A minibinder against a bacterial cis-CaaD-like tautomerase domain protein

The target is a bacterial tautomerase cis-CaaD-like domain-containing protein: MPMWKIYVPAGAYTKEQRKAFAESITEVYVNFADLPRFYVVVAFHELPSDTIWVGGDEANDFVRITVDHIARRMPDSDDFRDMAMQAFADAIEPHVSPRGFRWEIHIDETPLQLWWVNGIKPPPAESEAEKEWARLNAAVPYEMV

The starting binder has 72 residues: SEPTPEERAANRRLKRRYRARIAKNGAILADLERELAADGGGDPELAELVRFYRKFFLAQVRFYEEKIAPLR

Structure prediction before any mutation:
């Protein structure tokens, strides 16, 4: 469901640090929305020096994050959006701020009807089939009842 | 190991920040709960908003309480 693209300076994170960062992100969706863990995809894109620029300046201390949200739509409420964005910020900050990195995130919402996993149309949110996918942490065929 | 005076001051500021966020969001939830009660079940979008807000708020409170607990 959420597809996180995280652009980072090359060499800024070890494998263990990337794992910890991805786990912090995954925990937001599990704890706040009960998503199956495998719905959360985090892809790190390492950028060599001189390949990311902010305000016309070379930025080797910048982490840029883009997210596509599919399986759950946020309520149309600025109060909710502010709280949700703070939850994301809280998950991100430990992995960027102690390193002295600047960072920026934005989230796009996309139609859930245009999303398939392993050739399977995902079950409705909070359905029994989705709970089973969460328990198995895998997409499996299911019957619509 | 004991925190330094500077660390204690930083910890107090961080705890105040987290507690302020809890208080603000709790007040928003309380307003939403009152609105939902007054609605009488006629607005399913309001009910859904309150349900999501409550769930997120409670999860965020747990997250902040875990962050506050070790701060000296």
């Amino acid at each position: 469901m959420p597809m996180w693209k995280i652009y980072v300076p090359a060499g800024a994170y070890t494998k263990e640090q990337r794992k910890a960062f991805a786990e912090s992100i995954t925990e937001v969706y599990v704890n706040f929305a009960d998503l199956p863990r495998f719905y959360v995809v985090v892809a790190f894109h390492e950028l060599p020096s001189d390949t990311i620029w902010v305000g016309g300046d070379e930025a080797n201390d910048f982490v840029r994050i883009t997210v596509d949200h599919i399986a759950r739509r946020m309520p149309d409420s600025d109060d909710f959006r502010d709280m949700a964005m703070q939850a994301f910020a809280d998950a991100i900050e430990p992995h960027v701020s102690p390193r002295g990195f600047r960072w920026e995130i934005h989230i796009d919402e996309t139609p859930l009807q245009l999303w398939w996993v392993n050739g399977i149309k995902p079950p409705p949110a909070e359905s029994e089939a989705e709970k089973e996918w969460a328990r198995l942490n895998a997409a499996v065929p299911y019957e619509m009842v | 190991s004991e925190p330094t005076p500077e660390e204690r001051a930083a910890n107090r500021r961080l705890k105040r920040r987290y507690r302020a966020r809890i208080a603000k969001n709790g007040a928003i939830l309380a307003d939403l709960e009152r609105e939902l009660a007054a609605d009488g079940g006629g607005d399913p979008e309001l009910a859904e908003l309150v349900r999501f807000y409550r769930k997120f708020f409670l999860a965020q409170v747990r997250f902040y309480e875990e962050k506050i607990a070790p701060l000296r």

The site is largely helical, with a hydrophobic patch of target F32, F80 and M83, a loop carrying P75 and S77, and the acids D34, D79, D90 and E126 around it. The binder lays its second helix across the patch, while its first helix reaches target D79, M83, Q86 and D90. All structures here are computed, and the effects on binding are predicted from them rather than measured.

1. With R51E, the binder is predicted to hold the target less tightly. R51, on the second helix, forms a salt bridge with target E126, whereas the glutamate finds no stable partner and the pose shifts. Putting like charges together is the probable cost, and the starting binder remains the parent sequence.

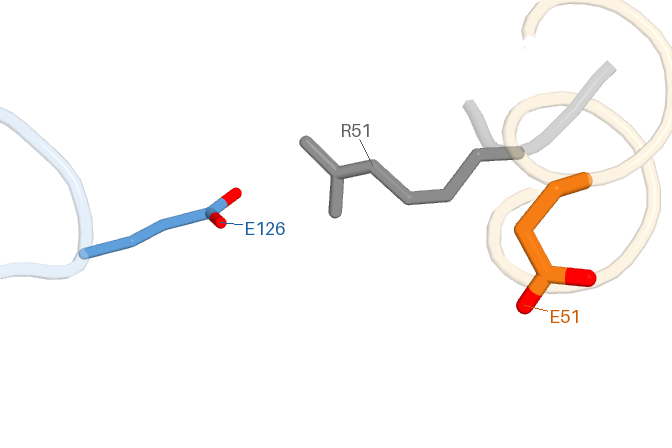
R51E beside target E126, with the old side chain gray, the new one orange and the target's residues blue. Each close-up shows one of several predicted models, with close polar atoms joined by dashes; the text follows the consensus of the predictions, so the two can differ.

2. Taken alone, the R21T design is expected to bind less tightly than the parent sequence. From the first helix, R21 lies against target Q86 and pairs with D90; threonine only grazes them. Binder R17 picks up a salt bridge to D90, apparently without making up the loss.

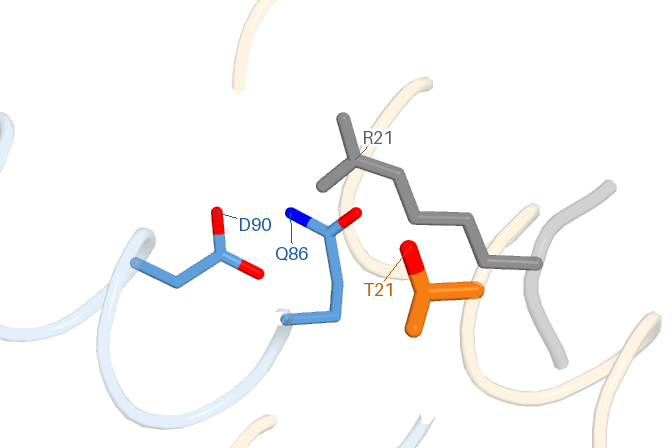
R21T with target Q86 and D90.

3. Next to the parent sequence, the F52Q design binds better in the model. Both side chains rest against target P75 and F80, so the contacts do not explain the gain. Perhaps a polar amide suits the edge of the patch better than a ring. F52Q is carried forward.

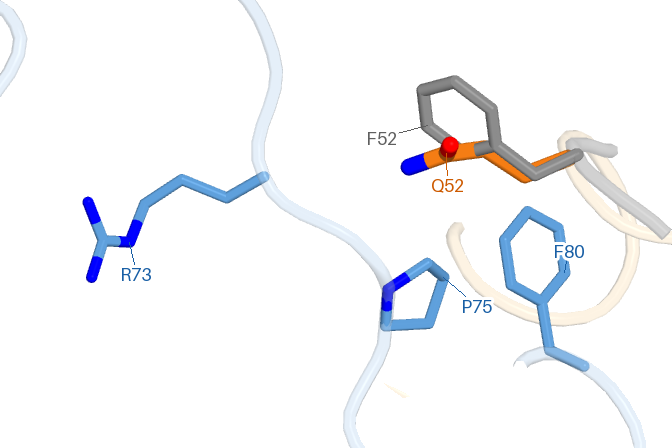
F52Q with target R73, P75 and F80.

4. From what the model says, Y53E likely diminishes binding a great deal. The tyrosine sits against target D79, F80 and M83, and glutamate keeps none of these contacts. The binder shifts, losing its L49 contacts and its R51 salt bridge. An acid is presumably unwelcome on a hydrophobic surface beside another acid.

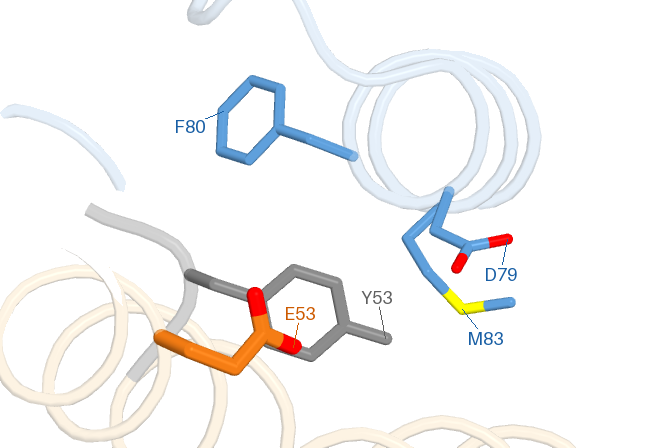
Y53E with target D79, F80 and M83.

5. On trying F57I, predicted binding drops sharply. Isoleucine actually makes fuller contact with target M83, which the phenylalanine only brushes. Nearby, however, binder Y53 trades target D79 for P75, while binder L49 loses S77 and Q52 loses P75. The ring may therefore serve to brace its neighbours.

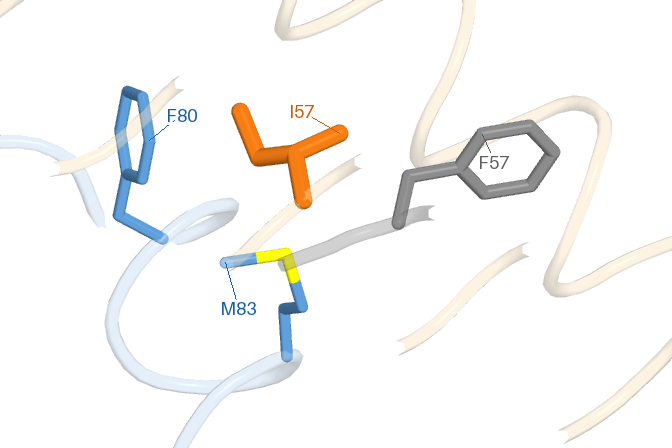
F57I with target F80 and M83.

6. With Y53M, the modelled binder appears to bind less tightly. Methionine still meets target D79, F80 and M83, but the salt bridges from binder R51 and K55 disappear. A flexible chain may seat the helix less well than a flat ring does.

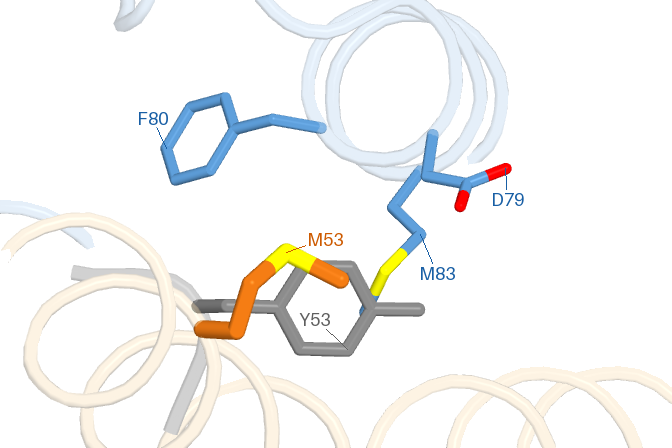
Y53M with target D79, F80 and M83.

7. By itself, Y53F may well tighten binding relative to the parent sequence, according to the model. Phenylalanine keeps the same three target partners, and binder Q60 gains a hydrogen bond to the backbone of target M83. The ring seems to be what matters here, with the hydroxyl perhaps costly to bury. Y53F joins F52Q in the parent sequence.

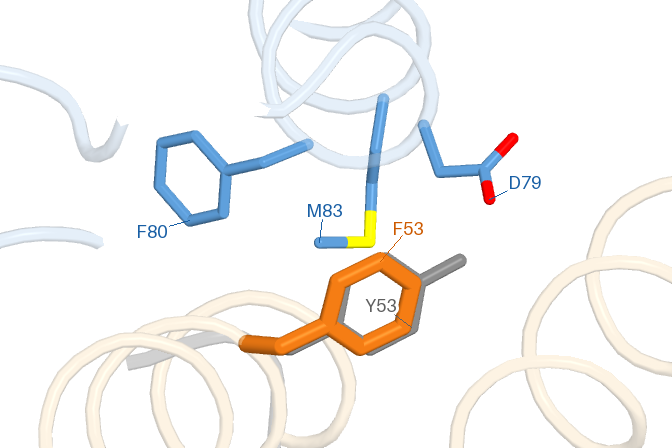
Y53F with target D79, F80 and M83.

8. Compared with the parent sequence, the R21M design is predicted to bind worse. Methionine reaches target Q86 but cannot form the salt bridge with D90, and binder F57, Q60 and F63 each lose a contact. Together with the threonine result, this suggests that length without the charge is not enough.

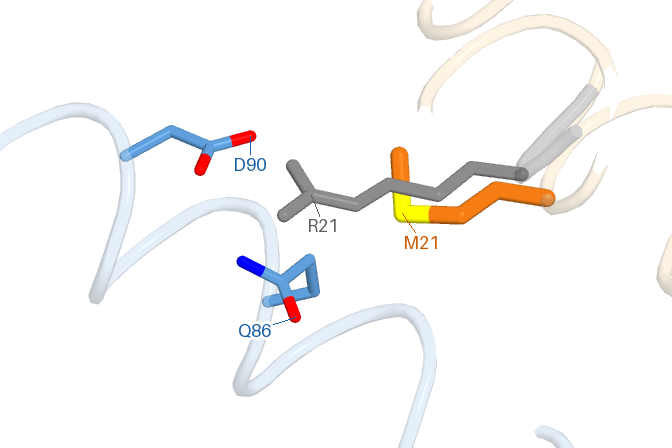
R21M with target Q86 and D90.

9. The model suggests that Q60R has little effect on binding. Glutamine touches target F32 and bonds to the M83 backbone; arginine instead runs along M83 and A87 to pair with D90. The two sets of interactions seem to be worth about the same, and the parent sequence keeps Q60.

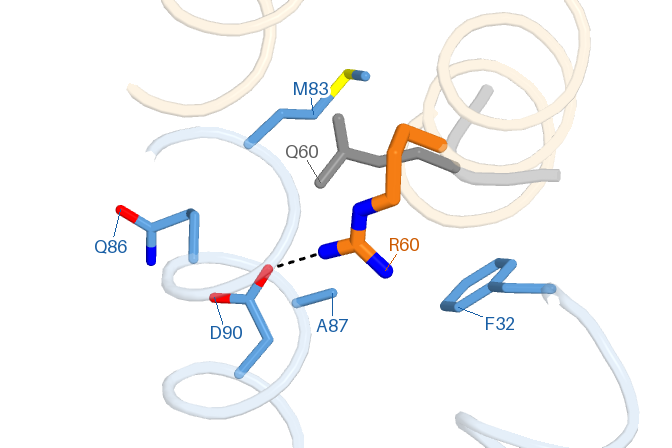
Q60R with target F32, M83, Q86, A87 and D90.

10. When F56L is tried, computed binding holds steady. F56 lies in the middle of the patch, against target F32, F80, M83, A84 and A87, and leucine retains all but A87. The hydrogen bond from binder Q60 is also lost. A bulky aliphatic group seems adequate here, but the replacement is not kept.

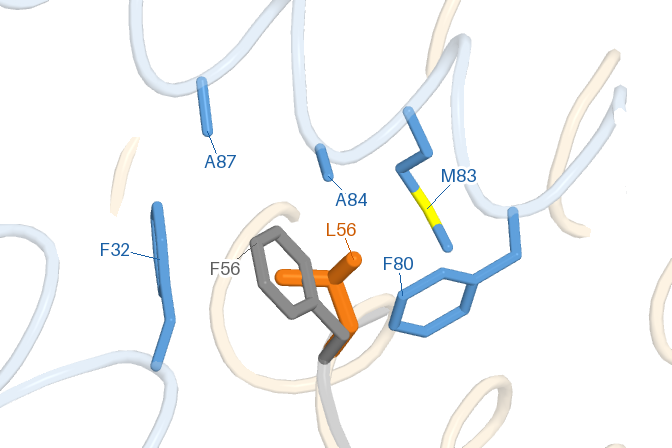
F56L with target F32, F80, M83, A84 and A87.

11. With Q52R, the binder is predicted to bind about as tightly as before. Arginine keeps the glutamine's contact with target P75 and adds a hydrogen bond to the backbone of R73. That bond may only repay the cost of ordering a long side chain, and Q52 stays.

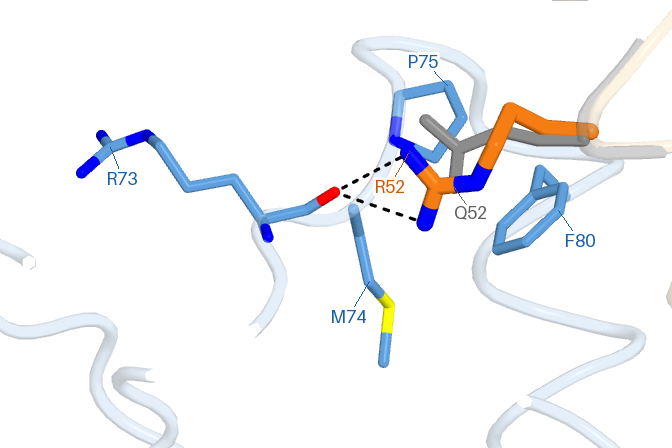
Q52R with target R73, M74, P75 and F80.

12. On its own, L49T is expected to weaken binding relative to the parent sequence. Leucine spans P75 and S77 on the target loop, whereas threonine reaches only P75, and binder Q60 loses its hydrogen bond. The shorter, more polar side chain probably covers the loop less well.

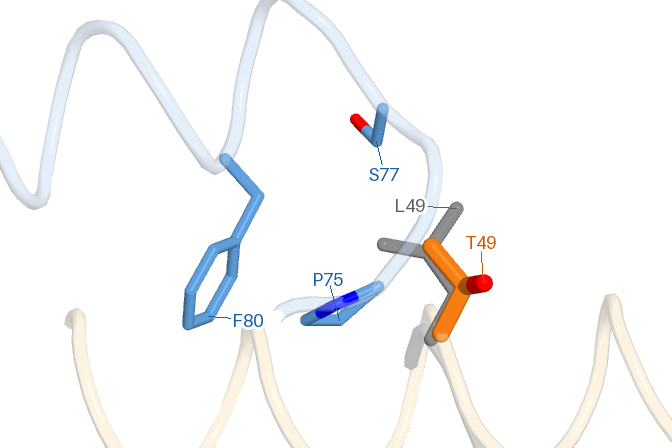
L49T with target P75, S77 and F80.

13. Beside the parent sequence, the Q52V design binds about equally well in the model. Valine touches target F80 as well as P75, with no evident benefit, so it is not carried forward. Glutamine, arginine and valine all perform similarly, which suggests a tolerant position where the original phenylalanine fits less comfortably.

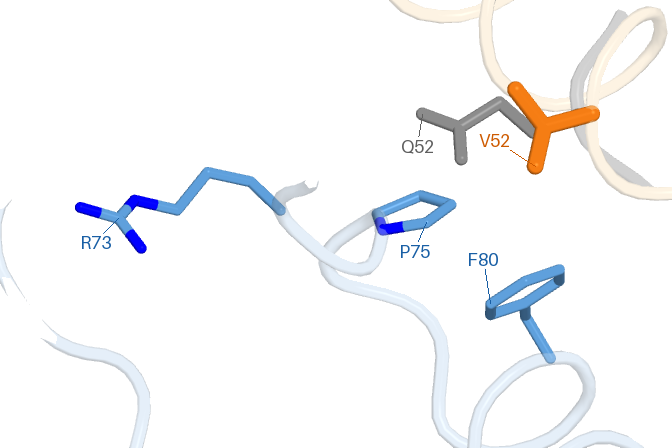
Q52V with target R73, P75 and F80.

14. Going by the model, Q60L likely enhances binding. Leucine gives up the backbone hydrogen bond and nestles against both target F32 and M83. Binder F63 gains contacts with target F32 and A87, and Y18 with D90, although F56 loses A87. A more continuous hydrophobic face plausibly outweighs the lost bond, and Q60L enters the parent sequence.

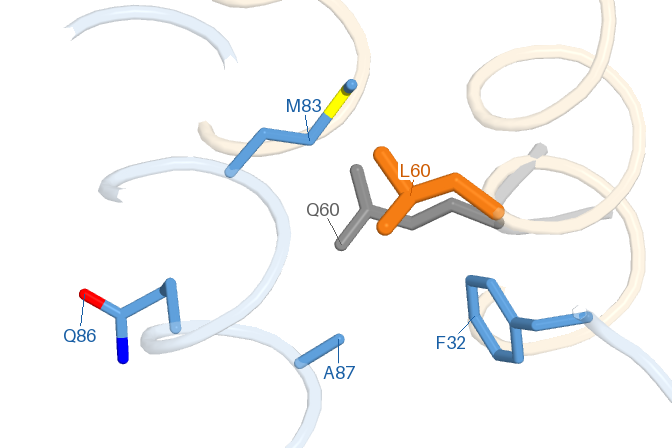
Q60L with target F32, M83, Q86 and A87.

15. With R21Y in place, predicted binding falls. Tyrosine keeps the contact with target Q86 but loses both the packing and the salt bridge at D90. Binder R17 pairs with D90 instead, and Y64 bonds to the Q86 backbone, yet these do not seem to substitute for an arginine at position 21.

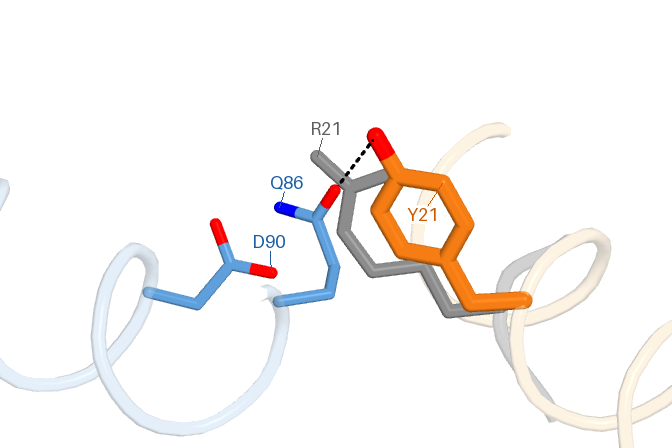
R21Y with target Q86 and D90.

16. With R62E, the binder appears, by computation, to bind about as tightly. R62, on the second helix, only skims target N31, and glutamate makes no lasting contact. The charge reversal is probably tolerated because it lies at the margin of the interface. The parent sequence is unchanged.

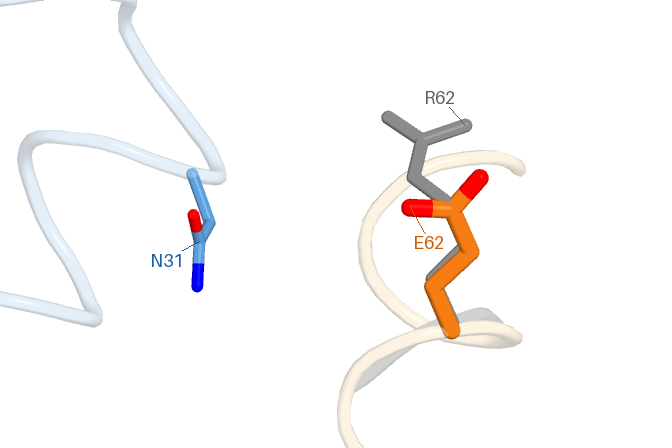
R62E with target N31.

The best design overall is design 14, which carries F52Q, Y53F and Q60L: SEPTPEERAANRRLKRRYRARIAKNGAILADLERELAADGGGDPELAELVRQFRKFFLALVRFYEEKIAPLR

Its interface is modelled with confidence, and it is predicted to bind far better than the starting binder.

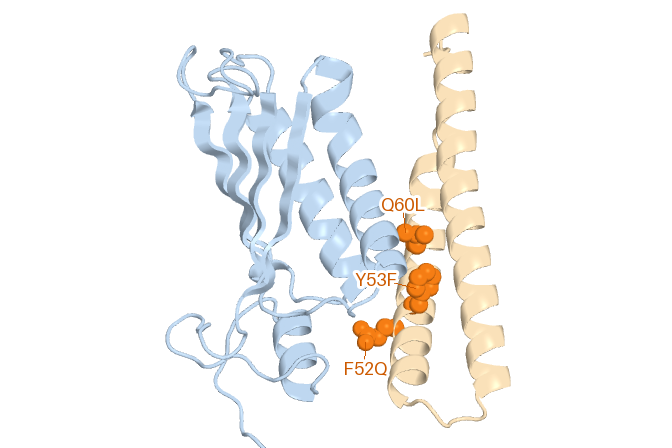
The final complex, with the target pale blue, the binder pale orange and the side chains that differ from the start as orange spheres.

The predictions favor a helix that presents an unbroken hydrophobic face to target F32, F80 and M83. On the binder, that means an aromatic ring at 53, with phenylalanine preferred to tyrosine; phenylalanine or leucine at 56; and leucine at 60. Binder L49 covers the target's P75 and S77 loop, and F57 is worth keeping despite its modest direct contact. Binder F63 and Y64 extend the interface toward target D90, though neither is tested by replacement.

Around that face, the predictions favor arginine at binder position 21, paired with target D90, and glutamine, arginine or valine rather than phenylalanine at 52. Position 62 accepts either charge. They disfavor glutamate at 51 and especially at 53, isoleucine at 57, methionine at 53, threonine at 49, and every uncharged replacement tried at 21. An added hydrogen bond or salt bridge does not in itself promise better predicted binding.